A tyrosine on a helix of the target, a HEPN domain-containing protein from Bacillota, sat at the centre of the site, between nonpolar side chains and a cluster of arginines. All structures and binding effects here are computed estimates that await experimental confirmation.

Target: MLPENRQALMRYRLSMAKERLDSSKLLLEHASYKDSIGRSYYAMFTAVRAILALDGVDFKKHAGVISYFQREYVKTKIFDVKYSKYLSQAFQIRNNTDYADFFVVSEGEAEEQYERAQDFYKAIARYLIERNTES

Starting minibinder: DSDDIDDAMDEAEEMVENALDKSNGKSSAILKGMEKFAEFMEKVLEKFPEEKEKVKKQFRILLAYFKSALVKKGLMKNKEVAEAFEELEKILQ

Computed backbone of the complex, before any changes:
């Protein structure tokens, strides 16, 4: 059985990922596309951190978290390779929005990132339920 | 604003982790960390008065983690630590 404190941290991070996903949708609906894209990234990133909670690991940099997920969960075929692309491309977009006064985000780009984050979140949530129930 | 709440909750999680890491089993260090955390929770609730119930819900979940970690470290056996934790919970009532 997994330690109680790891399960509690996982539940906290998964709830935060859901909140960020919901915030992304609200921002998208209010035409706040740049902010919506940011929340979509953080929803996916935080969902990965929920997995890390169960593994008992942590990383100080976003790139470390992303690399760990790719190595331990995508290369191993636990998750489809598309989820590695979703996460890494969202991270690139987040880095670009940090740099550019002229960075322009379309409704279509924000909508696509939200849809990817929703798919990503659902896959991770399903995995975490199955892992904890061990059926 | 939801952006600021997300940042606040990320900072809250880091404060809990730092308090647990720096305690090294010492009740005086964890009590100081809990005091700082209490002050932070009150500041966040004051900053987002229209979202108080959402923020309280998120903090309650984080406190469940904090409590489980304190129990694992044996720190909840200390009466002052247990009382300080009850004070954290009271902030969220």
């Amino acid at each position: 059985m997994l330690p109680e404190n790891r399960q509690a941290l996982m539940r906290y991070r998964l709830s935060m990922a859901k909140e960020r996903l919901d915030s992304s949708k609200l921002l998208l609906e209010h035409a706040s596309y740049k902010d919506s894209i940011g929340r979509s990234y953080y929803a996916m990133f935080t969902a990965v951190r929920a997995i890390l909670a169960l593994d008992g690991v942590d990383f100080k940099k976003h790139a470390g978290v992303i690399s760990y997920f790719q190595r331990e969960y995508v290369k191993t075929k636990i998750f489809d390779v598309k989820y590695s692309k979703y996460l890494s491309q969202a991270f690139q977009i987040r880095n670009n929005t940090d740099y550019a006064d002229f960075f322009v985000v379309s409704e279509g780009e924000a909508e696509e990132q939200y849809e990817r984050a929703q798919d990503f979140y659902k896959a991770i949530a399903r995995y975490l339920i199955e892992r904890n129930t061990e059926s | 604003d939801s952006d600021d709440i997300d940042d606040a909750m990320d900072e809250a999680e880091e404060m809990v982790e730092n308090a647990l890491d720096k305690s090294n089993g010492k009740s005086s260090a964890i009590l100081k960390g809990m005091e700082k955390f209490a002050e932070f929770m009150e500041k966040v609730l004051e900053k987002f008065p229209e979202e108080k119930e959402k923020v309280k819900k998120q903090f309650r979940i984080l406190l469940a983690y904090f409590k489980s970690a304190l129990v694992k470290k044996g720190l909840m056996k200390n009466k002052e630590v247990a009382e300080a934790f009850e004070e954290l919970e009271k902030i969220l009532q």

The 93-residue binder met the arginines with its acidic helix 1 and laid helix 3 across target Tyr12. Each mutant was built on and compared with the reference, the best design up to that point.

## Mutant 1: Asp3Trp + Glu13Tyr

In helix 1, Asp3 paired with target Arg39 near Asp35, while Glu13 touched target Tyr12 and bridged Arg13 and Arg49. Predicted affinity came out behind the reference. No reliable pose emerged, plausibly because aromatic rings could not replace those salt bridges.

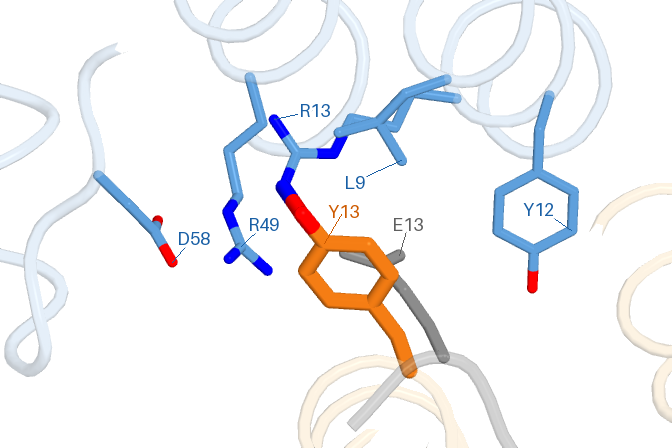
Glu13Tyr, old side chain gray and new orange, with target Tyr12, Arg13 and Arg49 in blue. In every panel, a dashed line is a polar contact in that particular model; only those that persist from model to model count as bonds in the text.

## Mutant 2: Tyr65Phe + Ser68Glu

In helix 3, Tyr65 rested on target Asn5, Ala8 and Leu9, and Ser68 on target Glu4 and Asn5. The predicted advantage went to the mutant, which became the reference. Phe65 covered target Ala8, Leu9 and Tyr12, and Glu68 paired with target Arg11. Either nonpolar fit or the new salt bridge could have helped.

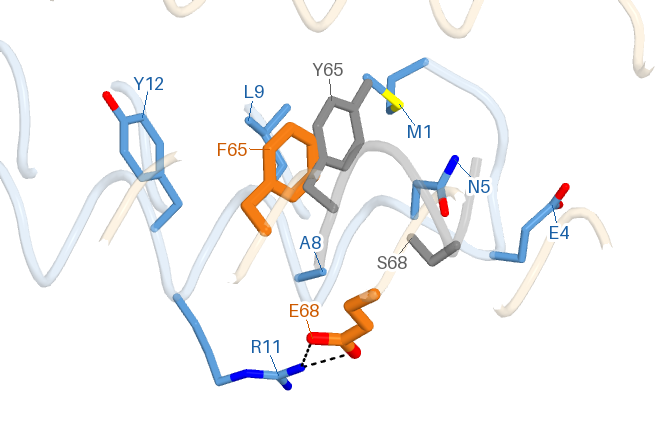
Tyr65Phe + Ser68Glu with target Ala8, Leu9, Arg11 and Tyr12.

## Mutant 3: Gln58Arg + Phe65Val

Gln58 in helix 3 lay against target Met16, and Phe65 against target Ala8, Leu9 and Tyr12. Modelled binding deteriorated sharply, with no dependable pose. Valine may have been too small, or arginine unwelcome near the target's positive charges.

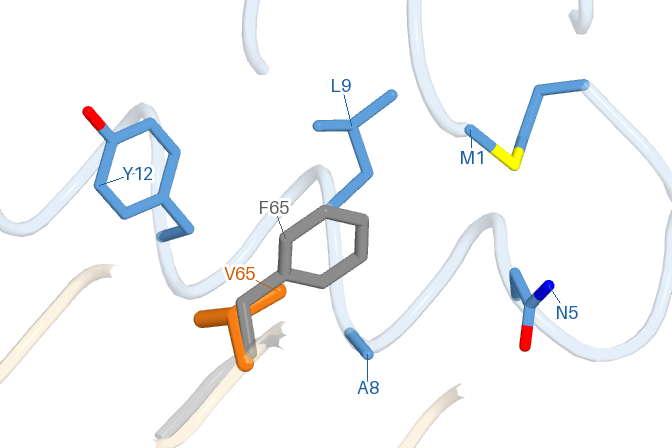
Phe65Val, laid onto the reference pose, with target Ala8, Leu9 and Tyr12.

## Mutant 4: Phe65Val + Lys73Phe

The ring beside target Tyr12 was again removed, along with helix 3's Lys73, which grazed target Leu2 and Asn5. Predicted affinity came out far behind the reference. The binder could not be placed reliably, and the repeat cast suspicion on Phe65Val without isolating it.

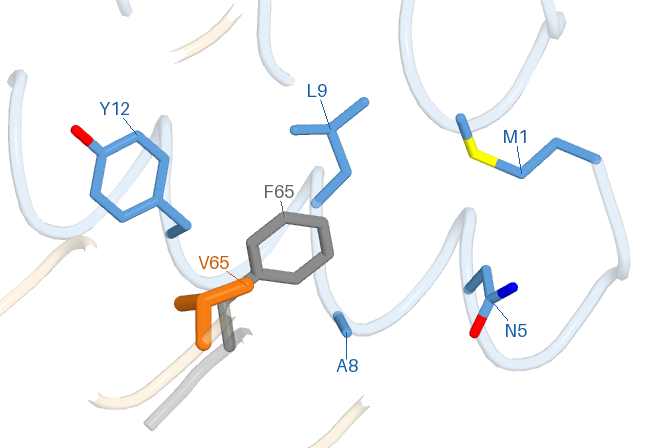
Phe65Val with target Ala8, Leu9 and Tyr12.

## Mutant 5: Lys57Arg + Ile61Leu

In helix 3, Lys57 formed a salt bridge with target Glu19, and Ile61 touched target Tyr12 and Glu19. A large predicted advantage went to the mutant, and both edits were kept. Arg57 preserved the bridge, while Leu61 additionally reached target Ser15. Leucine's shape or arginine's broader charged group may have fitted this helix face better.

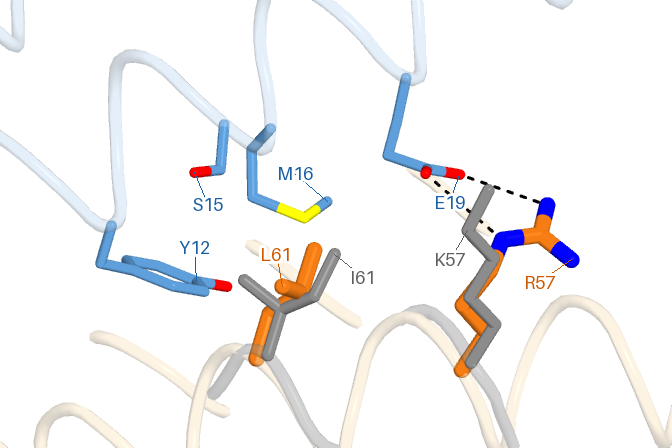
Lys57Arg + Ile61Leu with target Tyr12, Ser15, Met16 and Glu19.

## Mutant 6: Glu13Tyr + Glu68Gln

Glu13 paired with target Arg13 and Arg49, and Glu68 with target Arg11. Computed binding deteriorated greatly versus the reference. No trustworthy pose remained, probably because both helices lost an acid facing arginine.

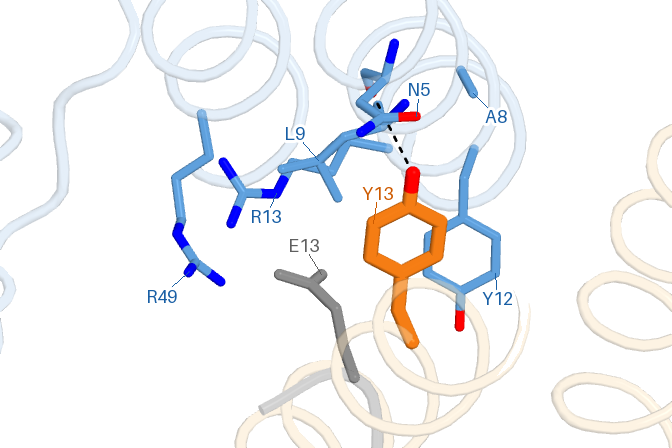
Glu13Tyr with target Leu9, Tyr12, Arg13 and Arg49.

## Mutant 7: Glu13Lys + Lys54Arg

Glu13 bridged target Arg13 and Arg49, while Lys54 in helix 3 hydrogen-bonded to target Ser23. Predicted affinity fell far behind the reference. The pose was uncertain, but a lysine facing those arginines would likely be repelled.

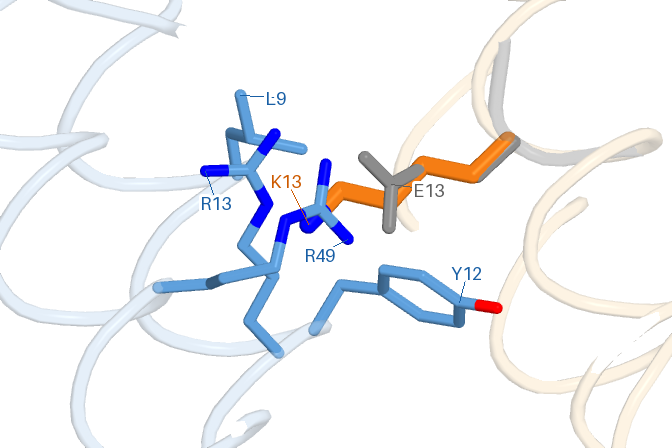
Glu13Lys, laid onto the reference pose, with target Arg13 and Arg49.

## Mutant 8: Leu62Gln + Lys72Arg

In helix 3, Leu62 leaned on target Tyr12, and Lys72 hydrogen-bonded to the backbone of target Glu4. The reference held a large predicted advantage. Gln62 gained a hydrogen bond to Tyr12, while Arg72 lost the backbone bond and sat near target Arg11. Burying a polar amide, or crowding positive charges, may have outweighed the gain.

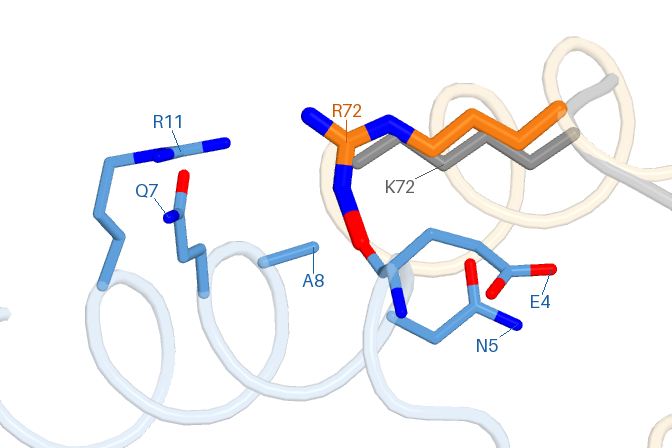
Lys72Arg with target Glu4 and Arg11.

## Mutant 9: Asp6Gln + Glu14Lys

In helix 1, Asp6 bridged target Arg20 and Arg39, whereas Glu14 had no consistent partner. Modelled binding deteriorated. Gln6 still touched both arginines without salt bridges, and binder Asp7 lost its hydrogen bond to target Tyr42. Reduced charge complementarity was a likely cause.

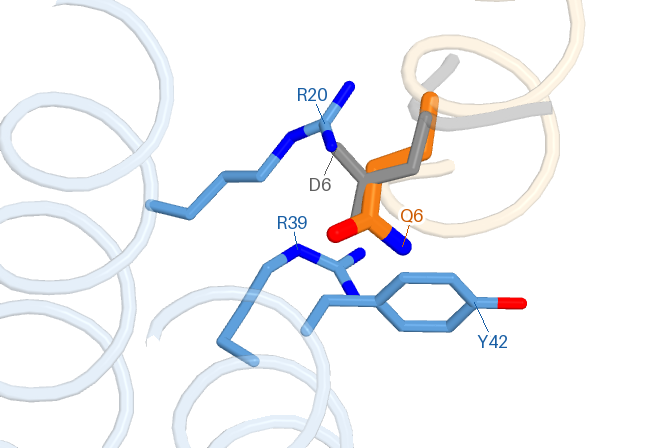
Asp6Gln with target Arg20, Arg39 and Tyr42.

## Mutant 10: Glu17Val + Ala69Val

Glu17 in helix 1 touched target Met1 and Leu9 and paired with Arg13, but lay near target Asp58. Ala69 in helix 3 skimmed target Asn5. Predicted affinity came out ahead, making this the reference. Val17 retained Met1, Val69 settled against Asn5, and binder Asp21 hydrogen-bonded to Met1's backbone. Closer packing or relief of acid repulsion may have repaid the lost bridge.

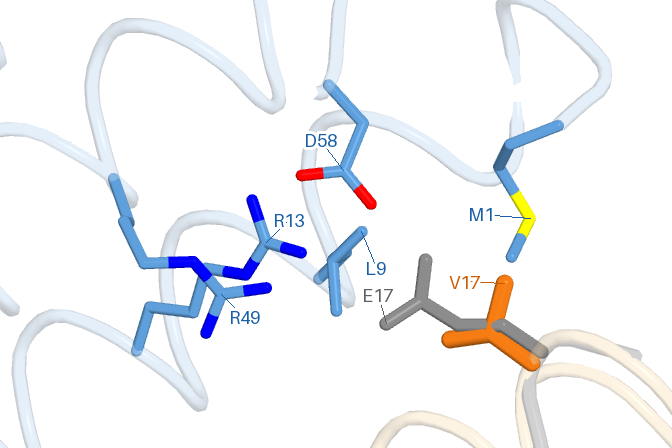
Glu17Val with target Met1, Leu9, Arg13 and Asp58.

## Mutant 11: Met9Ala + Gln58His

Met9 in helix 1 by now only brushed target Tyr12, Met16 and Arg20, and Gln58 lay on Met16. Predicted binding was a tie, so the reference stayed. Ala9 and His58 kept those contacts, suggesting that neither original side chain was essential.

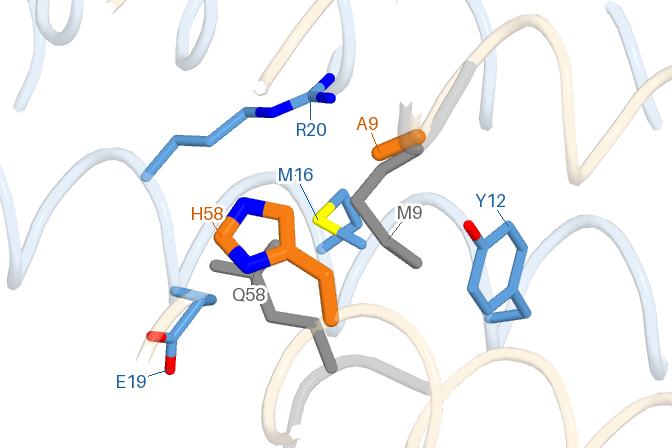
Met9Ala + Gln58His with target Tyr12, Met16 and Arg20.

## Mutant 12: Leu20Ile + Lys54Glu

Leu20 in helix 1 lacked a steady contact, and Lys54 grazed target Ser23. Computed binding held steady, and neither edit was kept. Ile20 brushed target Asn5, and Glu54 bonded to target Ser23 and Arg39. Binder Asp3 lost its own bridge to Arg39, perhaps cancelling the gain.

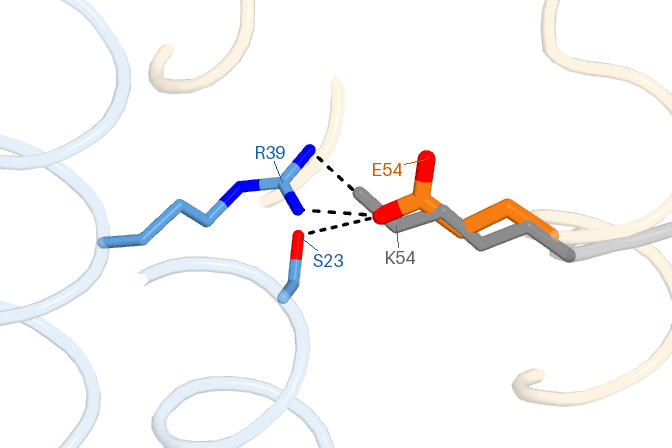
Lys54Glu with target Ser23 and Arg39.

## Mutant 13: Leu62Ile + Val69Ser

Leu62 rested on target Tyr12, and Val69 on target Asn5. Predicted affinity came out behind the reference. Ile62 still met Tyr12, but Ser69 only skimmed target Asn5 and Ala8, and helix 1 lost hydrogen bonds to target Tyr42 and Met1. Altered branching or reduced bulk may have loosened the fit.

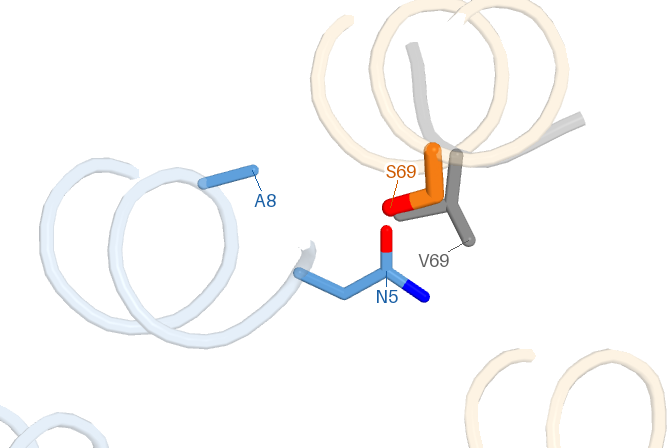
Val69Ser with target Asn5 and Ala8.

## Mutant 14: Asp21Asn + Glu50Pro

Asp21 in helix 1 hydrogen-bonded to the backbone of target Met1, while Glu50, in a loop, had no regular partner. Modelled binding tied with the reference, which stayed. Neither new residue held a contact, so that bond seemed dispensable.

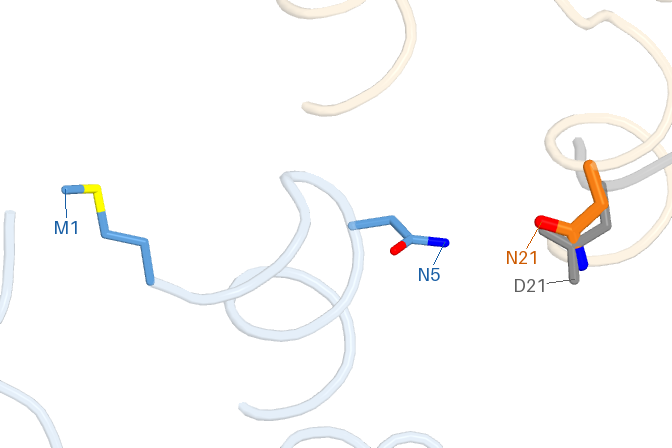
Asp21Asn with target Met1 and Asn5.

## Mutant 15: Ser2Phe + Lys54Glu

Ser2 in helix 1 touched target Asp35 and Arg39, and Lys54 brushed target Ser23. Predicted binding held steady, leaving the reference unchanged. Phe2 found no lasting contact, and Glu54 again took over target Arg39 from binder Asp3, apparently an even exchange.

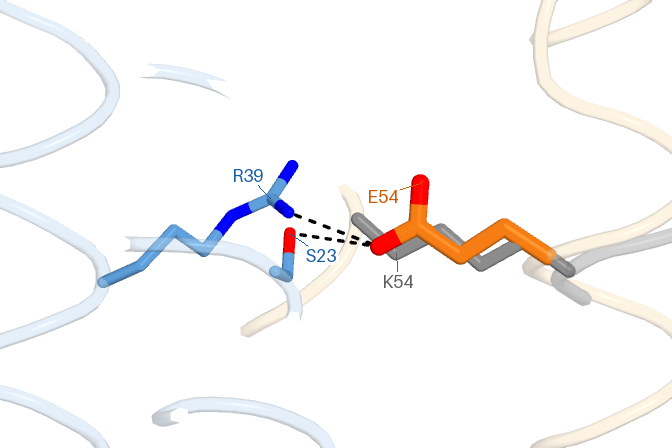
Lys54Glu with target Ser23 and Arg39.

## Mutant 16: Leu61Val + Lys73Thr

Leu61 spanned target Tyr12, Ser15 and Glu19, while Lys73 grazed target Leu2 and Asn5. Computed affinity came out behind the reference. Val61 reached only Tyr12, Thr73 brushed Asn5, and binder Arg57 stopped packing against Glu19. Valine was probably too short.

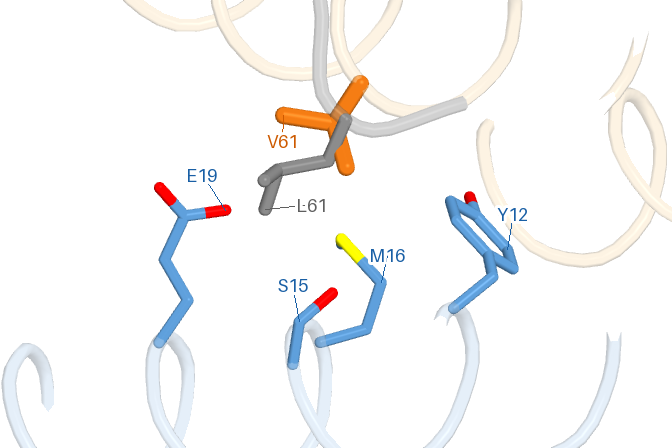
Leu61Val with target Tyr12, Ser15 and Glu19.

## Mutant 17: Leu61Asn + Leu62Glu

Both leucines lay against target Tyr12. The predicted advantage went heavily to the reference. Asn61 left the ring and hydrogen-bonded to target Glu19, while Glu62 hydrogen-bonded to Tyr12. These bonds apparently could not replace nonpolar cover, as polar groups pay to shed water.

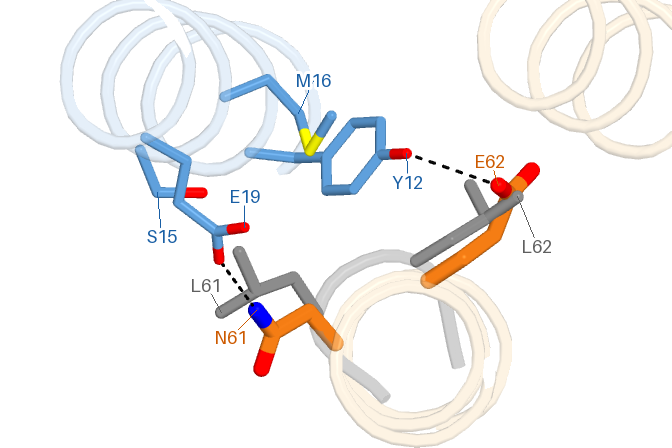
Leu61Asn + Leu62Glu with target Tyr12, Ser15, Met16 and Glu19.

## Mutant 18: Glu13Met + Phe65Leu

Both old residues touched target Leu9 and Tyr12, and Glu13 also bridged target Arg13 and Arg49. Modelled binding deteriorated steeply, with no reliable pose. The missing charge, the missing ring or both could have been responsible.

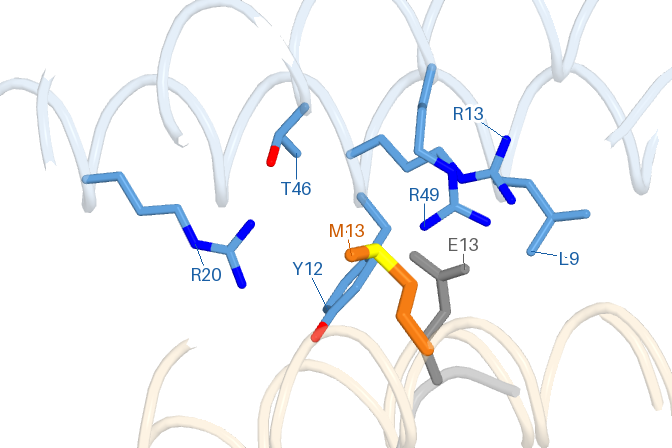
Glu13Met with target Leu9, Tyr12, Arg13 and Arg49.

## Mutant 19: Lys54Arg + Val69Pro

Lys54 skimmed target Ser23, and Val69 sat against target Asn5. Predicted affinity came out even, so the reference stayed. Arg54 approached target Arg39, Pro69 kept the Asn5 contact, and binder Lys73 paired with target Glu4. The contacts did not explain why a helix-disrupting proline was tolerated.

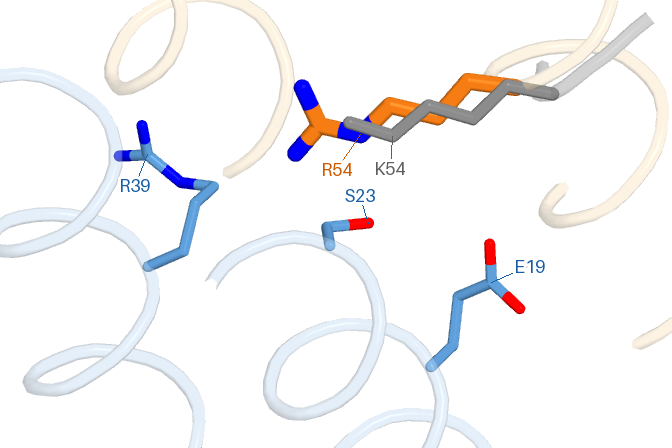
Lys54Arg with target Glu19, Ser23 and Arg39.

## The resulting design

The best design was mutant 10, carrying Glu17Val + Lys57Arg + Ile61Leu + Tyr65Phe + Ser68Glu + Ala69Val. Its predicted binding was far better than the starting design's, and its interface was modelled with confidence.

Final sequence: DSDDIDDAMDEAEEMVVNALDKSNGKSSAILKGMEKFAEFMEKVLEKFPEEKEKVKRQFRLLLAFFKEVLVKKGLMKNKEVAEAFEELEKILQ

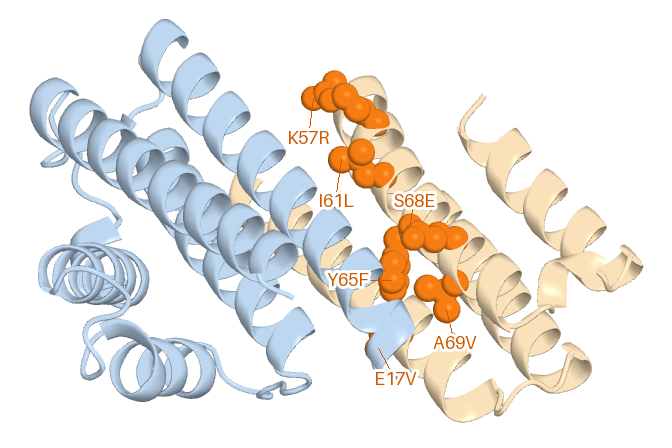
The final complex, target pale blue and binder pale orange, with side chains changed from the start as orange spheres.

## What the target wanted

The predictions favored nonpolar cover around target Tyr12, with leucines at binder positions 61 and 62 and phenylalanine at 65. They also favored acids facing the target's arginines: binder Asp6 at Arg20 and Arg39, binder Glu13 at Arg13 and Arg49, and binder Glu68 at Arg11. Binder Arg57 against target Glu19 and valines at 17 and 69 completed the preferred surface, while positions 2, 9, 20, 21, 50, 54 and 58 each tolerated a substitution.

Because edits came in pairs, these assignments remained inferences. The predictions argued against neutralizing or reversing those acids, shrinking positions 61 or 65, and trading the leucines on target Tyr12 for polar side chains, even ones that added hydrogen bonds.